Engineer: The target is a plasmid replication protein RepL domain-containing protein from Bacillota, possibly just one domain of it: MYWAAIIRETFSKLYKDNINGAGYRVFFFLCSEANIDTNIASVSQKRIAEVLGMNKSTVSKAIHLLLDDQYLARTSSGFMINPNLIYAGKGYENEREALREDFSDNLTKIGINQKFELDEETGQLEEPFR

The starting design is an antibody Fv: VH: EVKLLESGPGLVQPSQTLSLTCTVSGFSLTSYSVSWVRQPPGKGLEWIAAIRHKGILEYNSALKSRLSINRDTSKSQVFLKMNSLQTEDTAIYFCTRLRYSGNIDYWGPGTMVTVSS VL: DIQMTQSPPSLSASLGDKVTITCQASQDIINYLAWYQQKPGKAPRQLIRYVKKLNLGTPSRFSGSGSGRDFSFSISNVASEDIASYYCLQNLKGPTFGAGTKLEIK

Predicted complex (target, then binder):
Amino acid sequence: MYWAAIIRETFSKLYKDNINGAGYRVFFFLCSEANIDTNIASVSQKRIAEVLGMNKSTVSKAIHLLLDDQYLARTSSGFMINPNLIYAGKGYENEREALREDFSDNLTKIGINQKFELDEETGQLEEPFR
Amino acid sequence: EVKLLESGPGLVQPSQTLSLTCTVSGFSLTSYSVSWVRQPPGKGLEWIAAIRHKGILEYNSALKSRLSINRDTSKSQVFLKMNSLQTEDTAIYFCTRLRYSGNIDYWGPGTMVTVSS
Amino acid sequence: DIQMTQSPPSLSASLGDKVTITCQASQDIINYLAWYQQKPGKAPRQLIRYVKKLNLGTPSRFSGSGSGRDFSFSISNVASEDIASYYCLQNLKGPTFGAGTKLEIK
Repeated sequence: MYWAAIIRETFSKLYKDNINGAGYRVFFFLCSEANIDTNIASVSQKRIAEVLGMNKSTVSKAIHLLLDDQYLARTSSGFMINPNLIYAGKGYENEREALREDFSDNLTKIGINQKFELDEETGQLEEPFR
Repeated sequence: EVKLLESGPGLVQPSQTLSLTCTVSGFSLTSYSVSWVRQPPGKGLEWIAAIRHKGILEYNSALKSRLSINRDTSKSQVFLKMNSLQTEDTAIYFCTRLRYSGNIDYWGPGTMVTVSS
Repeated sequence: DIQMTQSPPSLSASLGDKVTITCQASQDIINYLAWYQQKPGKAPRQLIRYVKKLNLGTPSRFSGSGSGRDFSFSISNVASEDIASYYCLQNLKGPTFGAGTKLEIK
């Protein structure tokens, strides 16, 4: 499959959360780097700064915004793109469940509660965890 | 299209080991977790064990010393073993599909296990 | 372990009544609470997840509320097909069912 899958409600979240231009650039770069099987972009903040021509403080602030709103979760090797929002590759039904479990586990490892999930029946992002 | 089907011995004697098999179809064991829930006749539901998509094992703490859960992903089968059976282990045993959120979205029809001399 | 105290153990209602079932957790379970229906001789099915989120196909007369430790499940306009046992389930730590509530129509 040549396609990444973006959930339609992701566009609404992006403009409502009001992440800045640097935030959008960092997010899309990480989406482009994400492994199609794991949704993980194995890249350091230093590497992000180098590729995008941004200083380190700008990248750090962008990453914090993306983590706070759970576009990303930290992993041991980089950043996992939230599979309730975007699949880097396949996005078949049986693969989506495993990816969402992995994302939830990455949050739980550091004591963070998941804030939302995709309702696959309606296509809406639901916030049942608050 | 999602189906889970339990199979087991029906009647077993005290002190023996229970072996149950759940055969699933319509989903992959490498993508979804499977759990076991039991219900003694006329009583409530009790969660027993689960095996997550990555193979992580979870057990009811009160039963953990007697339980073993395993799978064969290529055959779409999950196995539950329970040692040292007693009469209070008599129940219907359900195989279930467990979502990452902890929700159970599909249940098998259950298999009755009677522990009796 | 988290205990779930469900009450009442049984209910008798007339058609069209509103009934309410409660569950209390022994500790804060946030919103990790679901409600299951089990008709006689059948496997249970989930009606509500995350306290108040109705599953697809759950009639709108079913509702859930609560947070933290105290949770409620209600059926407005009780119908004959609602004859069943109802269970809450917490799934924050080592899933635990409530003892169940048997609903009968008088």

With the heavy chain (HC), light chain (LC) and target each numbered sequentially, how does it sit?

Analyst: All structures and binding changes here are computed, and none is confirmed by measurement. The HC loops lie along a target helix, where HC Lys54 forms a salt bridge with Asp102 and HC Arg99 with Glu97. The LC covers the target's C-terminal stretch, pairing LC Arg49 and Lys53 with acidic residues and resting LC Tyr50 against target Pro128 and Phe129.

Engineer: The first design has threonine in place of HC Ser101 and leucine in place of LC Ile30. The serine grazes target Glu117, and the isoleucine grazes target Asn113, Phe129 and Arg130. What happens?

Analyst: Predicted affinity rises, making this the incumbent, the design that further substitutions build on. The new residues keep those faint contacts, except with Arg130, so the contacts don't explain the gain.

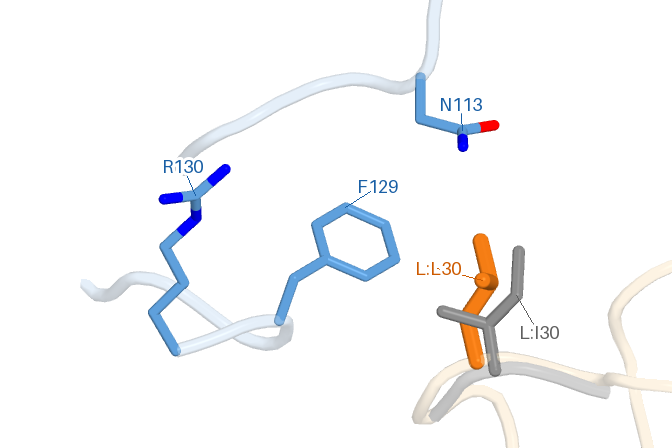
Leucine (orange) in place of LC Ile30 (gray), with target Asn113, Phe129 and Arg130 (blue). Here and below, any dashes link polar atoms that lie close in one sampled model; only those that persist from model to model count as bonds in the text.

Engineer: What about alanine in place of HC Arg52, which lies against target Glu101, and lysine in place of HC Thr101, beside target Glu117?

Analyst: That design is far less likely to bind, by the model, and the incumbent stays. No reliable pose emerges. Removing a positive charge beside the acidic helix may hurt, as may crowding from the lysine.

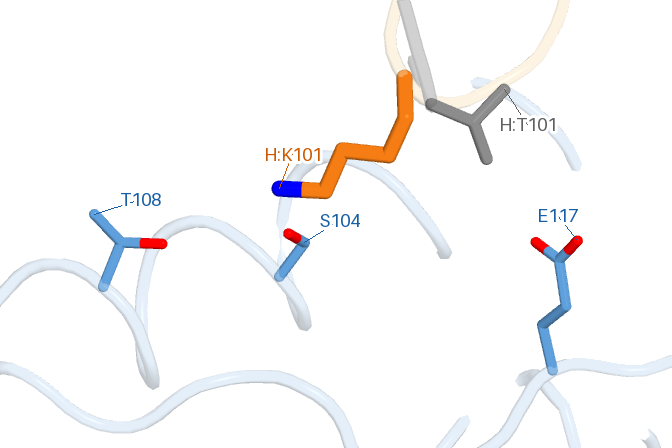
Lysine in place of HC Thr101, overlaid on the earlier pose with target Ser104, Thr108 and Glu117.

Engineer: HC Ser31 touches target Asn94 and hydrogen-bonds to its backbone. What does tyrosine in its place do?

Analyst: Predicted affinity is essentially unchanged, so serine stays. The tyrosine lies against target Asn94 and Glu95, and HC Tyr32 also reaches Asn94. The added packing may simply offset the lost hydrogen bond.

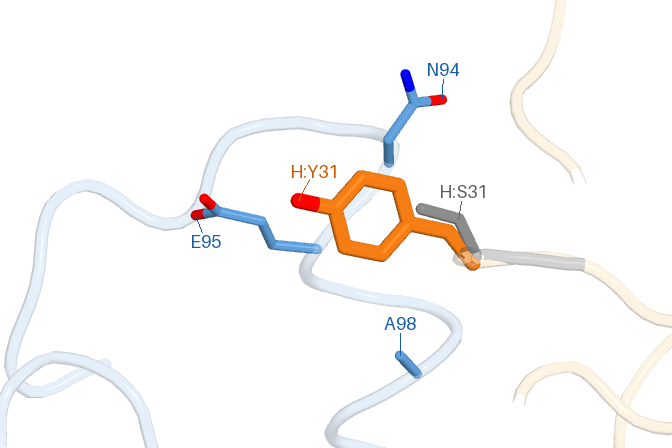
Tyrosine in place of HC Ser31, with target Asn94, Glu95 and Ala98.

Engineer: Next come phenylalanine in place of HC Tyr32, arginine in place of HC Tyr100 and tyrosine in place of HC Gly102. Tyr32 rests on target Glu97. Tyr100 lies against target Glu97, Arg100, Glu101 and Ser104, with hydrogen bonds to Glu97 and Glu117. Gly102 has no steady contact.

Analyst: Together they are predicted to improve binding, and all three carry forward. The pose shifts. HC Arg100 makes a salt bridge with target Asp105 and a backbone hydrogen bond to Glu101. HC Phe32 still meets target Glu97, while HC Tyr102 brushes target Glu117 and Leu118. HC Thr101 and LC Arg49 now bond to Glu117, though LC Asn31 and Tyr32 lose contacts with the target's tail. The new charge pairs plausibly help, but no substitution is isolated.

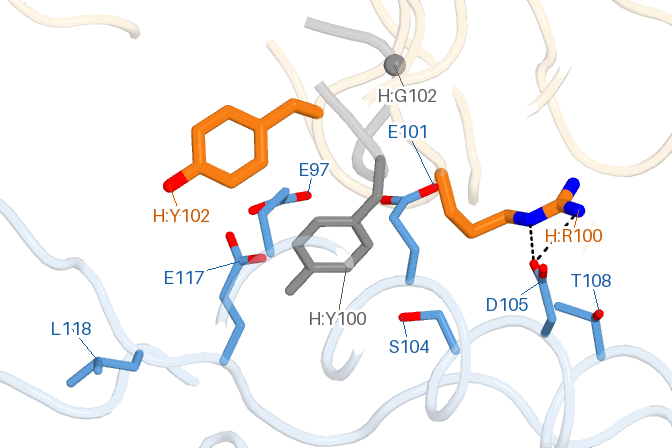
Arginine in place of HC Tyr100 and tyrosine in place of HC Gly102, with target Glu101, Ser104, Asp105 and Glu117.

Engineer: Now take asparagine in place of HC Lys54 and tyrosine in place of HC Arg100. The old residues pair with target Asp102 and Asp105, respectively.

Analyst: Predicted affinity falls sharply, and neither is kept. The binder has no dependable placement. Losing two salt bridges at once may be too costly, and tyrosine may no longer suit the altered loop.

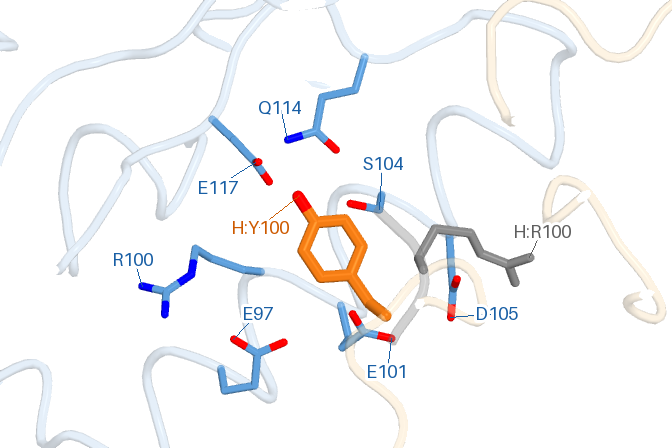
Tyrosine in place of HC Arg100, overlaid on the earlier pose with target Glu101, Ser104 and Asp105.

Engineer: And phenylalanine in place of HC Arg99, with glutamine in place of LC Arg49? Those arginines form salt bridges with target Glu97 and Glu117, respectively.

Analyst: The design badly underperforms in silico, leaving the incumbent unchanged. Its pose is uncertain, but neutral side chains cannot preserve either charge pair, which probably contributes.

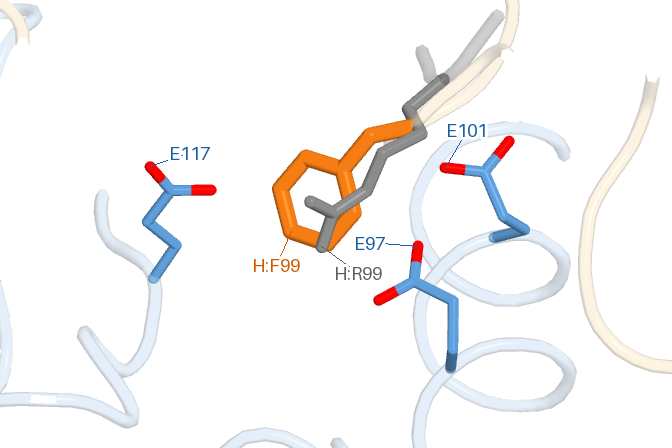
Phenylalanine in place of HC Arg99, overlaid on the earlier pose with target Glu97, Glu101 and Glu117.

Engineer: How about lysine in place of HC Arg99, the partner of target Glu97, and phenylalanine in place of LC Tyr32, which rests on target Thr108?

Analyst: Predicted affinity is much lower, so the incumbent holds. There is no trustworthy pose to inspect. Both substitutions are conservative. Arginine's reach and branched, hydrogen-bonding tip may matter beyond its charge, although the lost tyrosine hydroxyl cannot be excluded.

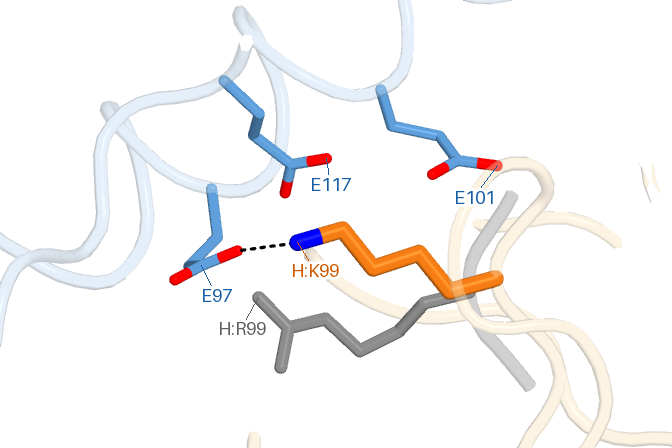
Lysine in place of HC Arg99, with target Glu97, Glu101 and Glu117.

Engineer: Another design has asparagine in place of HC Ser31, arginine in place of HC Tyr102 and histidine in place of LC Leu30. On the target, the serine bonds to Asn94, the tyrosine brushes Glu117 and Leu118, and the leucine meets Gly111.

Analyst: This is predicted to impair binding severely and is set aside. Without a credible pose, the cause among the three remains unclear.

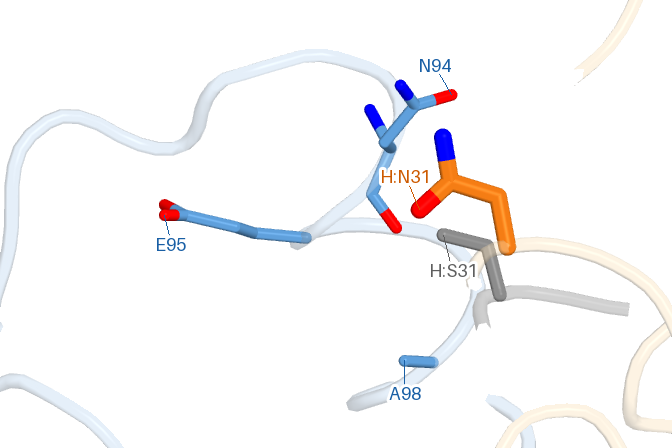
Asparagine in place of HC Ser31, overlaid on the earlier pose with target Asn94, Glu95 and Ala98.

Engineer: What of lysine in place of HC Arg52, now paired with target Asp105, and leucine in place of LC Tyr32, against target Thr108?

Analyst: This outperforms the incumbent in silico and replaces it. The lysine keeps the salt bridge, the leucine only skims Thr108, and HC Arg100 gains packing there. Perhaps the smaller LC residue makes room for that arginine, but either substitution could be responsible.

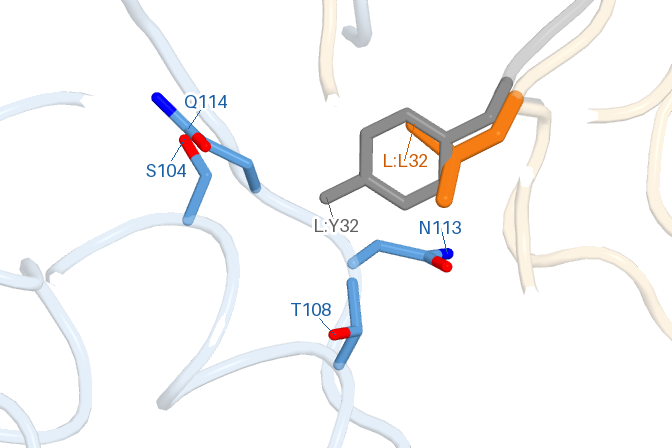
Leucine in place of LC Tyr32, with target Ser104, Thr108, Asn113 and Gln114.

Engineer: LC Leu92 also lies against target Thr108. What happens with valine in its place?

Analyst: Predicted affinity is higher, and valine is kept. It hardly reaches Thr108, but HC Lys52 gains a salt bridge with target Glu101, and LC Leu30 meets target Ile112. The shorter side chain may let the surrounding interface settle closer.

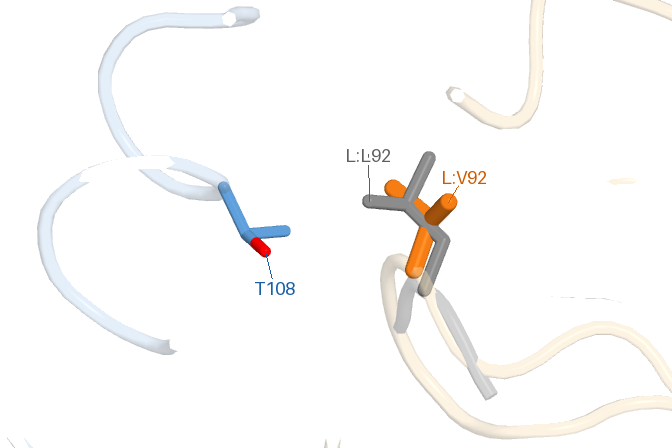
Valine in place of LC Leu92, with target Thr108.

Engineer: Consider glutamate in place of HC Arg100, methionine in place of LC Leu30 and threonine in place of LC Val92. On the target, the arginine engages Glu101, Ser104, Asp105 and Thr108, the leucine covers Thr108 and Gly111 through Asn113, and the valine grazes Thr108.

Analyst: By the model, binding is much less likely, and the incumbent remains. No convincing pose appears. Glutamate would face the negatively charged Asp105, so repulsion is a reasonable suspect, though the LC substitutions may contribute.

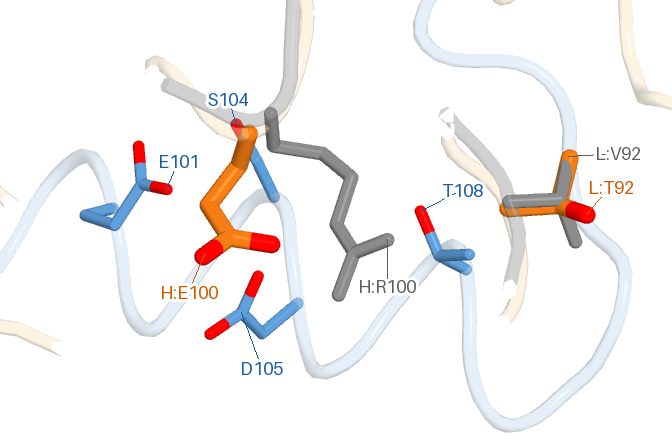
Glutamate in place of HC Arg100 and threonine in place of LC Val92, overlaid on the earlier pose with target Glu101, Asp105 and Thr108.

Engineer: Next are glutamine in place of HC Lys54, proline in place of LC Leu30 and histidine in place of LC Tyr50. The lysine pairs with target Asp102, and the leucine covers the patch around target Gly111. The tyrosine bonds to target Gln114's backbone and rests on Pro128 and Phe129.

Analyst: Predicted affinity falls steeply, so none carries forward. In a shifted pose, the glutamine bonds to target Asp105, the histidine bonds to target Glu117, and the proline merely brushes target Arg130. Despite some gains elsewhere, HC Arg100 loses its Glu101 and Thr108 contacts, and LC Arg49 loses its salt bridge. Those losses and the missing leucine packing probably outweigh the new bonds.

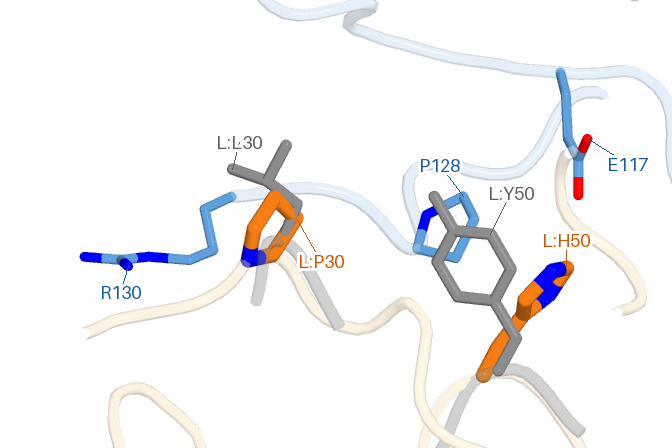
Histidine in place of LC Tyr50 and proline in place of LC Leu30, with the old binder overlaid on the new pose near target Glu117, Pro128 and Arg130.

Engineer: What about asparagine in place of both HC Lys54 and LC Tyr50? Again, the lysine pairs with target Asp102, and the tyrosine meets target Gln114, Pro128 and Phe129.

Analyst: The pair is predicted to improve binding, giving a new incumbent. HC Asn54 just grazes Asp102, while LC Asn50 keeps the Pro128 and Phe129 packing without the Gln114 bond. HC Lys52 also loses its bridge to target Glu101. The contacts don't explain the gain, but the Lys54 salt bridge appears dispensable here.

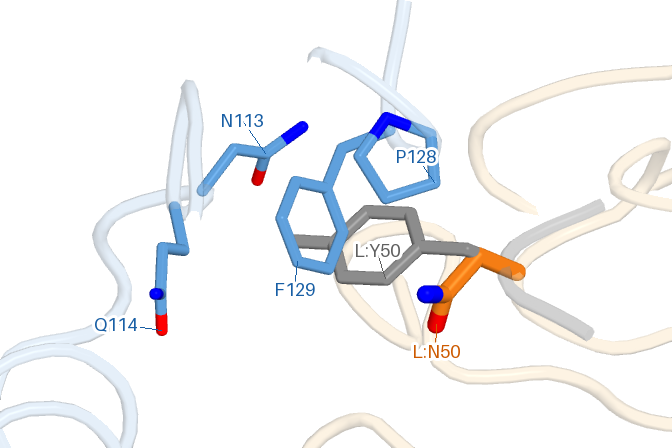
Asparagine in place of LC Tyr50, with target Asn113, Gln114, Pro128 and Phe129.

Engineer: Take lysine in place of HC His53, leucine in place of HC Tyr102 and phenylalanine in place of LC Leu30. On the target, the histidine rests on Ala98 and Glu101 and bonds to Asp102, the tyrosine skims Glu117, and Leu30 meets Thr108, Gly111 and Asn113.

Analyst: Predicted affinity is far lower, and the incumbent stands. The pose is unresolved. Lysine may not reproduce the histidine's fit, or phenylalanine may crowd its patch, but the three effects cannot be separated.

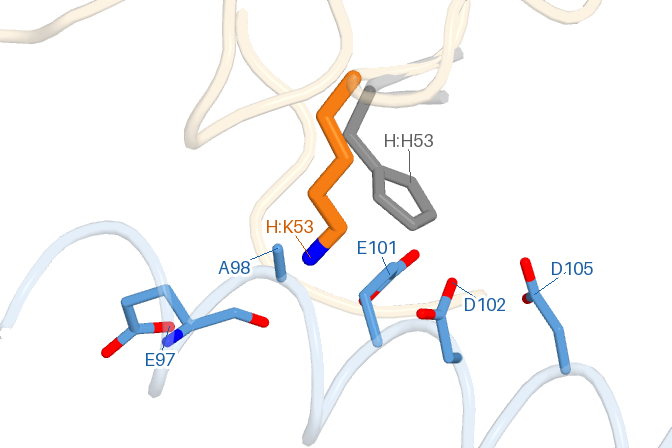
Lysine in place of HC His53, overlaid on the earlier pose with target Ala98, Glu101 and Asp102.

Engineer: Which design is best overall?

Analyst: The incumbent with the two new asparagines, whose predicted affinity is far higher than the starting design's. Its substitutions leave HC Phe32, Lys52, Asn54, Arg100, Thr101 and Tyr102, and LC Leu30, Leu32, Asn50 and Val92.

Its sequence is: VH: EVKLLESGPGLVQPSQTLSLTCTVSGFSLTSFSVSWVRQPPGKGLEWIAAIKHNGILEYNSALKSRLSINRDTSKSQVFLKMNSLQTEDTAIYFCTRLRRTYNIDYWGPGTMVTVSS VL: DIQMTQSPPSLSASLGDKVTITCQASQDILNLLAWYQQKPGKAPRQLIRNVKKLNLGTPSRFSGSGSGRDFSFSISNVASEDIASYYCLQNVKGPTFGAGTKLEIK

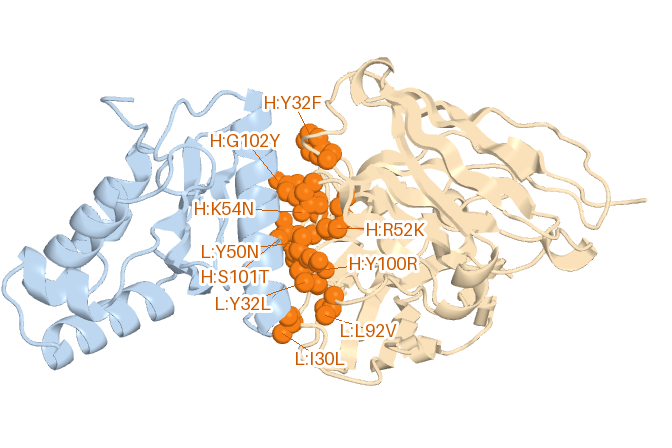
The whole final complex, with the target pale blue, the binder pale orange and side chains that differ from the start as orange spheres.

Engineer: So what does this target want from a binder?

Analyst: The predictions favor well-placed positive charges facing its acidic residues: HC Arg99 at target Glu97, HC Lys52 and Arg100 at target Asp105, LC Arg49 at target Glu117, and LC Lys53 at target Glu126. HC Ser31, His53 and Thr101 add hydrogen bonds, and HC Phe32 supplies a ring against the helix.

On the LC, they favor modest side chains: leucine at 30 and 32 and valine at 92 around target Thr108, and asparagine at 50 against target Pro128 and Phe129. Not every salt bridge is needed, as neutral HC Asn54 suggests.

They disfavor designs that replace HC Arg99, even with lysine, remove the positive charge at HC 52 or 100, or exchange HC His53 or LC Leu30. Those warnings all come from combined substitutions, so each position's share remains an inference.